# Mutational analysis of an antibody Fv against a Flavobacteriales thioredoxin

The site on this target, a thiol reductase thioredoxin from Flavobacteriales, poses a problem of mixed chemistry. It combines a strand's backbone, a polar loop bearing a lysine, and a helix where acidic and hydrophobic side chains lie together. All structures and binding effects described here are computed, not measured.

Target sequence: MIELKEDNLGEVLSKTDKVLVQYGAGWCGNCRIMKPKFKKFAAENPNASFYYVDAEKLPKSRQYADVSNLPTFAAFEKGKIIGQVQTNKLQVLKDFVDEVASN

Starting design: VH: QVQLPESGPRLVKPSETLSLTCSVSGEDDSMNNDYWTWIRQHPGKGLEWIGNINPKGTINYSPSLKTRLTISIDTSKNQFYLRLNSATAADTAVYYCARGNFMVLRFKPLMTGMDVWGQGTTVTVSS VL: DIVMTQSPLSLPVTPGEPASISCRSSQSLVESRGRNLLDWYLQKPGQSPQLLIYLLRRRKSGVPDRFSGSGSGTYFTLKISRVEAEDVGVYYCMQSVGRSATFGQGTKVEIK

Predicted structure:
């Protein structure tokens, strides 16, 4: 899992077929709880690229999904968003990752 | 921890309306992100799906009950409701509420199970 | 509407032995992405139903790996590799491919 430091998610999406993103913020307690879980799924799914995006520090990168609540998990194929979930439930996140990364 | 207690009158007279409330507590996500479901179980029988509601999406009803059935939701109170008009003895059952998970992928919903259930409430329809 | 038919309706078991429950649907449960929308629920004596398996073979968190789901299209199986005493109760399959879901009749599993 890569923590995006520059506000350039658009470049990542243009070069990478399958991308999953956790949108979060430093003040977000649930984001900190879910982040290690997302890291684990990244290690289990090497055929997709996993990113963490601070939605307050990286406003251009935020615009690729509907980030109305944190954490938001978004999935992209060939530069296009294919789904997102706003969840604190580990099983919902696992199912989302499995549906995207397995196919 | 999510809990879904059912409440309402336990005795309903024939021809009257059966009305139940499911109160949602401990929900980690908004009620907007799930389907909220009613199920019943007649004495000594199996489970019967009644219907569900998502606040942003659609309302779905069992075809056999559709003409008498209303399901509604009040997200500000964390509650959803069952109304079944013109009750008969055949409506005597234990009534459950449940949370149904889903996600939207490639613009289509995918249902991922009813993972939390209420304890059930017995409603008797009798003279 | 989609009719779900379970077999057997009553299944006496011996602890430590395998058990198998089948479920047939009147229509295909395959949705447009290729997933089978079939769940399994267990209702233990005196309890509310609980989710065991969803999307054909995904176990809910905390469900032991002795439970497995299989099948495709219109025929589905729940297997318990080694039955334990706490596995008694009524098992239900359910489809969610239509606008309205439907349950099977239930299979009562009890110790011989």
């Amino acid at each position: 899992m890569i923590e995006l430091k520059e506000d350039n998610l658009g470049e990542v999406l243009s070069k990478t077929d399958k991308v999953l993103v956790q949108y979060g913020a430093g003040w977000c307690g649930n984001c900190r709880i879910m982040k290690p879980k997302f890291k684990k799924f990244a290690a289990e799914n090497p055929n997709a690229s996993f990113y963490y995006v601070d939605a307050e520090k990286l406003p251009k990168s935020r615009q690729y999904a509907d980030v109305s609540n944190l954490p938001t998990f978004a999935a992209f194929e060939k530069g296009k968003i294919i789904g997102q979930v706003q969840t604190n439930k580990l099983q919902v996140l696992k199912d989302f990752v499995d549906e995207v990364a397995s196919n | 921890q999510v809990q879904l207690p059912e409440s309402g009158p336990r005795l309903v007279k024939p021809s009257e309306t059966l009305s139940l409330t499911c109160s949602v507590s401990g929900e980690d996500d908004s009620m907007n992100n799930d389907y909220w479901t009613w199920i019943r179980q007649h004495p000594g029988k199996g489970l019967e799906w009644i219907g569900n509601i998502n606040p942003k999406g659609t309302i779905n009803y069992s075809p056999s009950l559709k003409t008498r059935l209303t399901i509604s939701i009040d997200t500000s109170k964390n509650q959803f409701y069952l109304r079944l008009n013109s009750a008969t003895a055949a409506d005597t059952a234990v009534y459950y509420c449940a949370r149904g998970n889903f996600m939207v992928l490639r613009f289509k919903p995918l249902m991922t199970g009813m993972d939390v259930w209420g304890q059930g409430t017995t409603v008797t329809v009798s003279s | 509407d989609i009719v779900m038919t379970q077999s057997p309706l009553s299944l006496p078991v011996t602890p430590g032995e395998p058990a198998s429950i089948s479920c047939r649907s009147s229509q295909s449960l395959v949705e447009s992405r290729g997933r089978n929308l079939l769940d399994w629920y267990l209702q233990k004596p005196g309890q509310s139903p609980q989710l065991l398996i969803y999307l054909l073979r995904r176990r809910k968190s905390g469900v032991p790996d002795r439970f497995s789901g299989s099948g495709s299209g219109t025929y589905f199986t729940l297997k318990i590799s080694r039955v334990e005493a706490e596995d008694v109760g009524v098992y239900y399959c359910m489809q969610s491919v239509g606008r309205s879901a439907t349950f099977g009749q239930g299979t009562k599993v009890e110790i011989k």

Each chain is numbered sequentially, without an antibody numbering scheme. Binder residues are marked heavy or light, and all others belong to the target. Initially, heavy CDR-H1 meets the loop around K89, CDR-H3 spans the strand and helix, and the light chain faces Q91, D95 and E99.

## 1. Heavy D34Y/V104H and light Y54N

Heavy D34 forms a salt bridge with target K89, heavy V104 grazes the strand from I82 to Q84, and light Y54 packs against and hydrogen-bonds to Q91 and D95. The mutant is predicted to bind far more loosely than the starting design, which is retained. No reliable binding mode emerges, and the loss cannot be assigned to any single mutation.

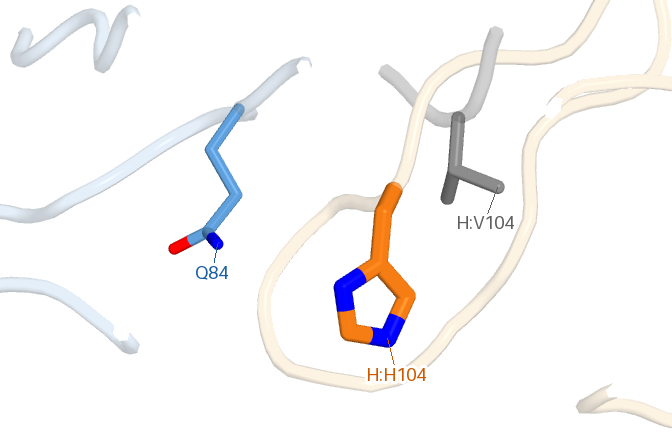
Heavy V104H beside target Q84, with the old side chain gray, the new one orange and target residues blue. Throughout, dashed lines are the polar contacts of just the one model drawn; some don't hold up in repeat predictions, and the text doesn't count them.

## 2. Light R35K

Light R35, in CDR-L1, forms a salt bridge with target E99. With R35K, predicted affinity rises, and this mutant becomes the best design so far. Lysine keeps the bridge, while heavy N33 gains contacts with N69 and Q86, and heavy K56 with S68. Packing of heavy L110 on E99 and light Y54 on Q91 is lost. The benefit may come from a small repositioning of the whole Fv.

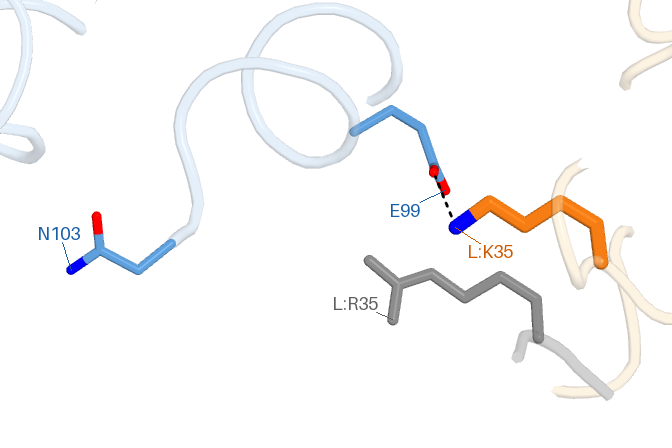
Light R35K with target E99 and N103.

## 3. Light K35Q

Light K35 now supplies the bridge to target E99. Modelled with the target, K35Q appears a much weaker binder, so lysine stays. The complex has no dependable pose. Neutral glutamine cannot form a salt bridge, although that alone need not explain so large a loss.

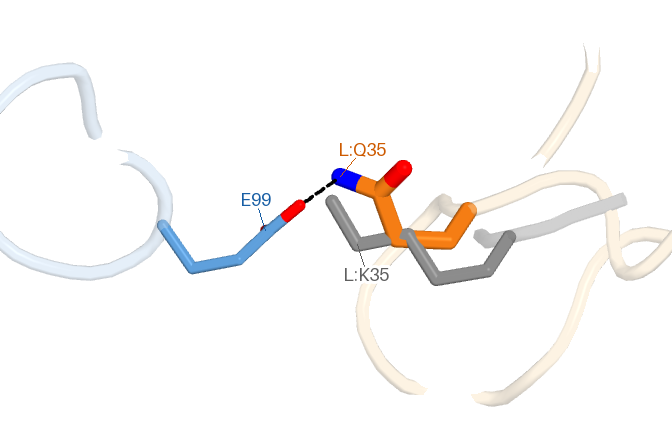
Light K35Q with target E99.

## 4. Heavy F102H/M103Y/V104I

In CDR-H3, heavy F102 brushes target V85 and V92, heavy M103 packs against V85, D95, F96 and E99, and heavy V104 pairs its backbone with Q84. The modelled interface is far less stable after these mutations, and they are discarded. The Fv finds no well-defined placement. Added polarity or bulk may disturb a closely fitted loop, but the individual effects are inseparable.

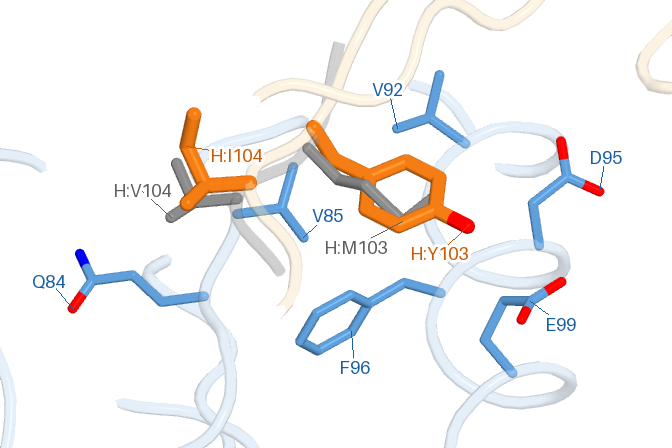
Heavy M103Y/V104I with target Q84, V85, V92, D95, F96 and E99.

## 5. Heavy R106Q

Heavy R106 makes a backbone-to-backbone hydrogen bond with target I82. Owing to R106Q, the complex is predicted to strengthen greatly, giving a new best design so far. The backbone bond persists, heavy D28 gains a hydrogen bond to N88, and light R58 loses a salt bridge with D98. These contacts hardly explain the size of the gain. Possibly a neutral side chain is easier to accommodate where only the backbone engages the target.

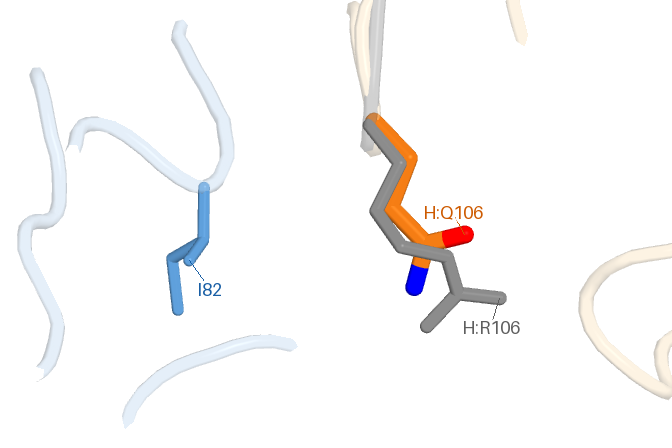
Heavy R106Q with target I82.

## 6. Heavy V104T and light K35R/L56G

Heavy V104 bonds to the backbone of target Q84, light K35 bridges to E99, and light L56 has no persistent target contact. Predicted binding is far worse than that of the best design so far, which stands. Both interactions survive, and light R35 also packs on E99, but heavy D28 and D29 lose contacts with N30 and N88. Glycine might loosen CDR-L2, or arginine might undo the earlier repositioning; neither effect is isolated here.

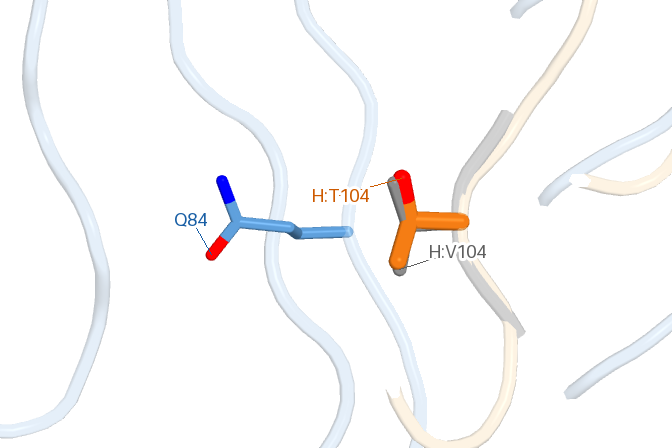
Heavy V104T with target Q84.

## 7. Heavy M103F/V104T/T112L

Heavy M103 lies against target V85, D95, F96 and E99, heavy V104 pairs with Q84, and heavy T112 makes no lasting contact. The mutant is predicted to bind more tightly than the best design so far and replaces it. Heavy F103 occupies the same patch, heavy T104 adds packing on Q84, heavy L112 reaches V92, and heavy N101 now packs on K89. Fuller burial of nonpolar surface is a plausible cause, though the credit belongs to the set.

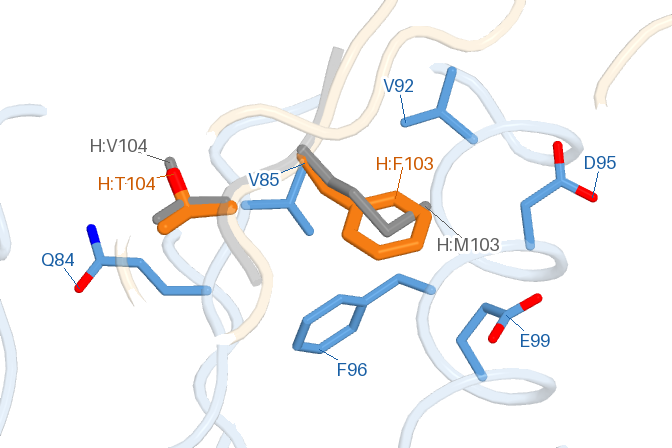
Heavy M103F/V104T with target Q84, V85, V92, D95, F96 and E99.

## 8. Light R58K

Light R58, in CDR-L2, forms salt bridges with target D95 and E99. With R58K, computed affinity stays about where it was, and arginine is kept. Lysine bridges to and packs on D95 but gives up E99. That acid still has light K35 as a partner, which may soften the loss.

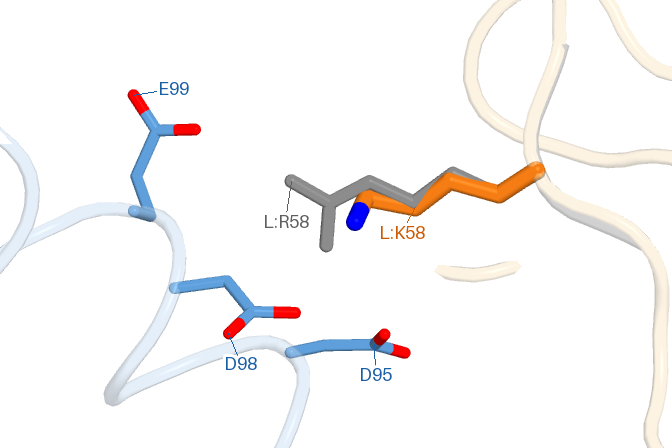
Light R58K with target D95, D98 and E99.

## 9. Heavy E27L

Heavy E27 is among the CDR-H1 acids paired with target K89. The modelled E27L mutant seems no different as a binder and is not adopted. Leucine makes no sustained contact, heavy D29 loses its bond to the N88 backbone, and light R58 gains packing on D95. The remaining acids probably suffice for K89.

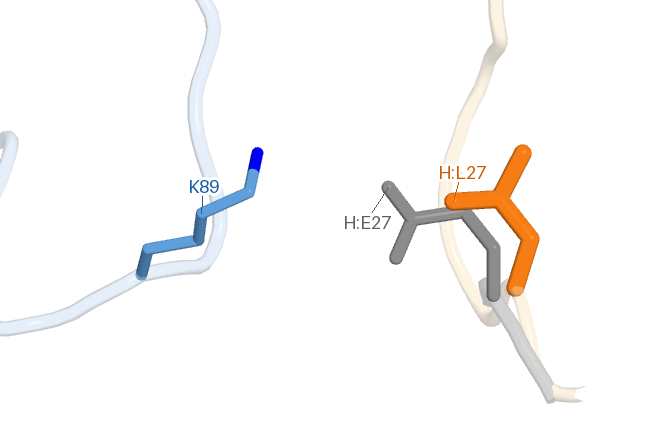
Heavy E27L with target K89.

## 10. Heavy D29Q

Heavy D29 bridges to target K89, packs on N88 and hydrogen-bonds to its backbone. After D29Q, the interface is predicted to be about as stable as before, so aspartate remains. Glutamine preserves the N88 contacts without the bridge. Heavy N33 gains a bond to the Q86 backbone, while heavy N101 leaves K89. The charge at this position appears dispensable.

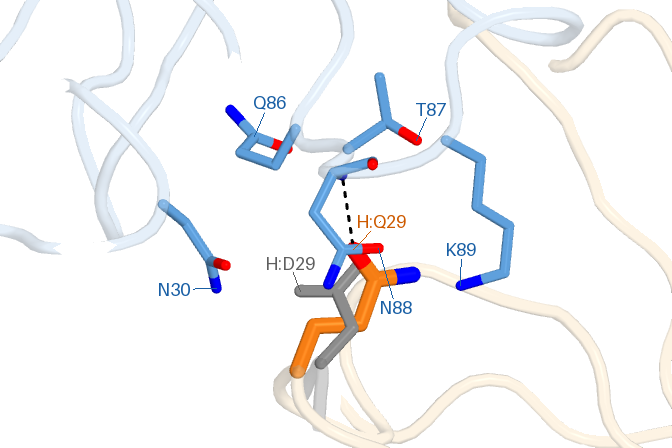
Heavy D29Q with target N30, Q86, T87, N88 and K89.

## 11. Heavy F103E

Heavy F103 rests against target V85, D95, F96 and E99. Owing to F103E, the computed complex weakens sharply, and the mutation is rejected. No credible pose is found. A carboxylate here would probably be stripped of water by V85 and F96 and repelled by D95 and E99, penalties that methionine and phenylalanine avoid.

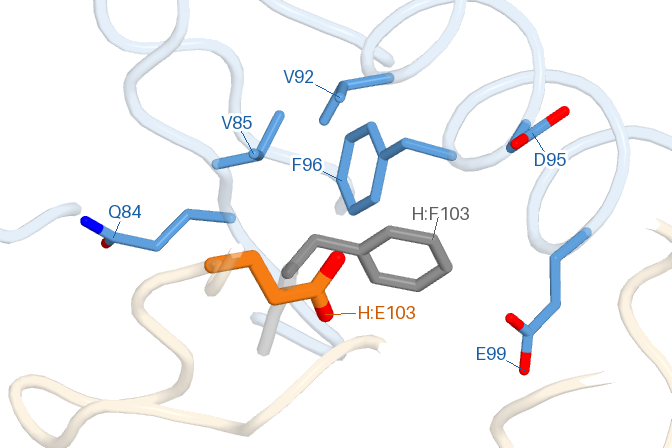
Heavy F103E with target Q84, V85, V92, D95, F96 and E99.

## 12. Heavy D34F

Heavy D34 forms a salt bridge with target K89. Predicted binding after D34F is on par with the best design so far, which is unchanged. The ring packs on K89, and heavy D28 takes up a bridge to it as heavy D29 loses one. Heavy R99 and N101 no longer pack there. The flexible lysine seems able to exchange partners at little cost.

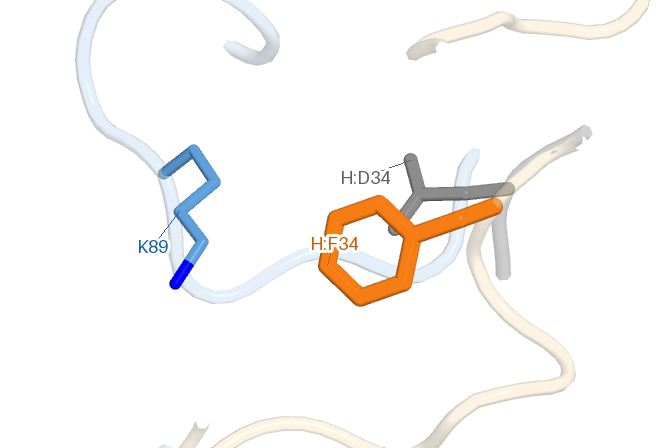
Heavy D34F with target K89.

## 13. Light K35I

Light K35 pairs with target E99. The K35I mutant is expected to bind about as tightly as the best design so far and is not carried forward. Isoleucine packs against E99, perhaps compensating for the lost bridge. Positive charge is therefore not essential in this background. Why glutamine fared so differently in an earlier one remains unclear.

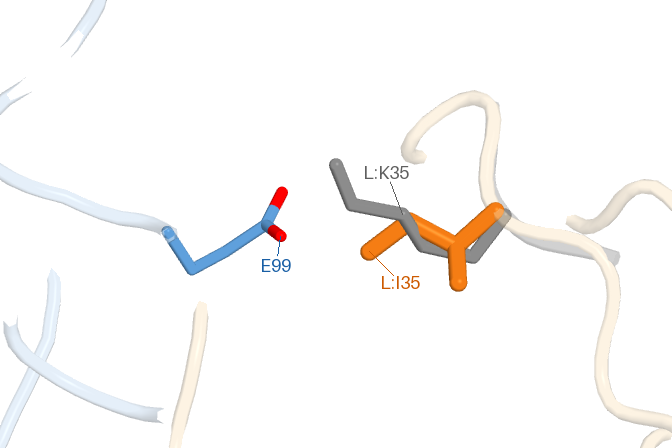
Light K35I with target E99.

## 14. Heavy R99K

Heavy R99 packs against target K89 despite their like charges. With R99K, predicted affinity falls, so arginine stays. Lysine keeps the charge nearby but loses the packing. Bonds from heavy D29 to N88, heavy N33 to N69 and heavy D34 to K89 also disappear. Arginine's broad guanidinium group may help organize the neighbouring loops.

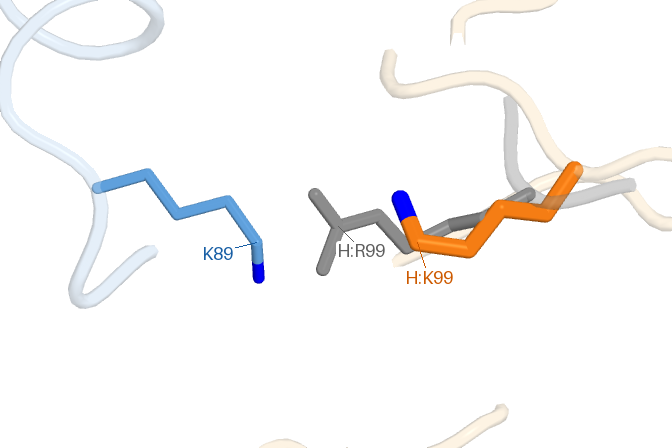
Heavy R99K with target K89.

## 15. Light S61Y

Light S61 lies at the rim, only skimming target Q91. In the model, S61Y appears an essentially equivalent binder, and serine is retained. Tyrosine packs on L90 and Q91 and forms a backbone hydrogen bond with Q91, which also gains contacts from light Y54 and R59. Such exposed contacts may merely replace equally good interactions with water.

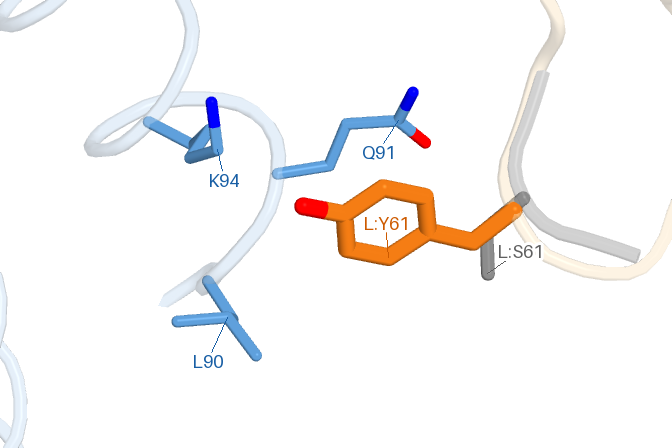
Light S61Y with target L90, Q91 and K94.

## 16. Heavy F102I

Heavy F102 makes only glancing contact with target V85 and V92. After F102I, the predicted interface is much less stable, and phenylalanine is kept. Isoleucine still skims V85, but hydrogen bonds from heavy N33 to N69 and heavy K56 to S68 are lost. Direct contacts explain little of this. The ring may instead support the shape of CDR-H3 and its neighbours.

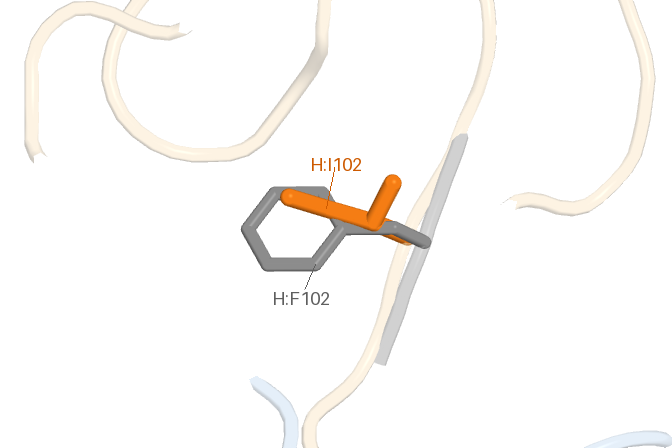
Heavy F102I, with no target residue near enough to be drawn.

## The resulting design and the requirements of the site

The best design overall is mutant 7, which carries heavy M103F/V104T/R106Q/T112L and light R35K. It has a confidently modelled interface and is predicted to bind far better than the starting design.

Final design: VH: QVQLPESGPRLVKPSETLSLTCSVSGEDDSMNNDYWTWIRQHPGKGLEWIGNINPKGTINYSPSLKTRLTISIDTSKNQFYLRLNSATAADTAVYYCARGNFFTLQFKPLMLGMDVWGQGTTVTVSS VL: DIVMTQSPLSLPVTPGEPASISCRSSQSLVESRGKNLLDWYLQKPGQSPQLLIYLLRRRKSGVPDRFSGSGSGTYFTLKISRVEAEDVGVYYCMQSVGRSATFGQGTKVEIK

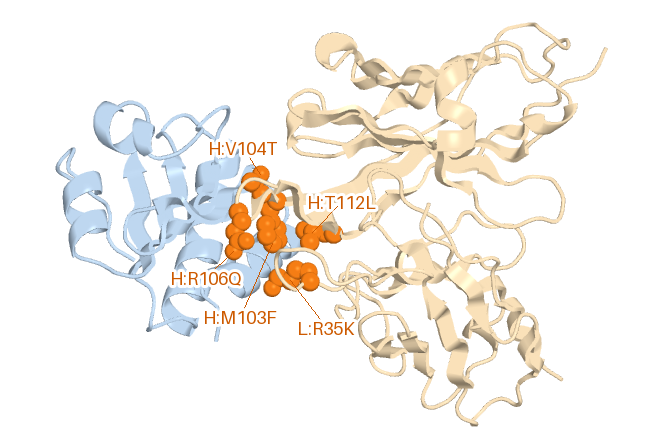
The final complex, with the target pale blue, the binder pale orange and side chains that differ from the start as orange spheres.

The predictions favor an interface centred on CDR-H3. Heavy 103 needs a hydrophobic side chain against target V85 and F96, while heavy 104 and 106 pair their backbones with Q84 and I82. Neutral glutamine is strongly preferred to arginine at heavy 106. Heavy F103, T104 and L112, the last covering V92, are supported as a group.

At the target's acidic helix, the predictions favor lysine over arginine at light 35, with isoleucine tolerated, and accept either basic residue at light 58. Around target K89 they favor heavy R99, whereas the acids at heavy 27, 29 and 34 can each be replaced singly. Extra rim contacts from light 61 bring no evident gain. The changes to avoid are an acid at heavy 103, glutamine at light 35, lysine at heavy 99 and loss of the phenylalanine at heavy 102, which appears to matter far more than its sparse contacts suggest.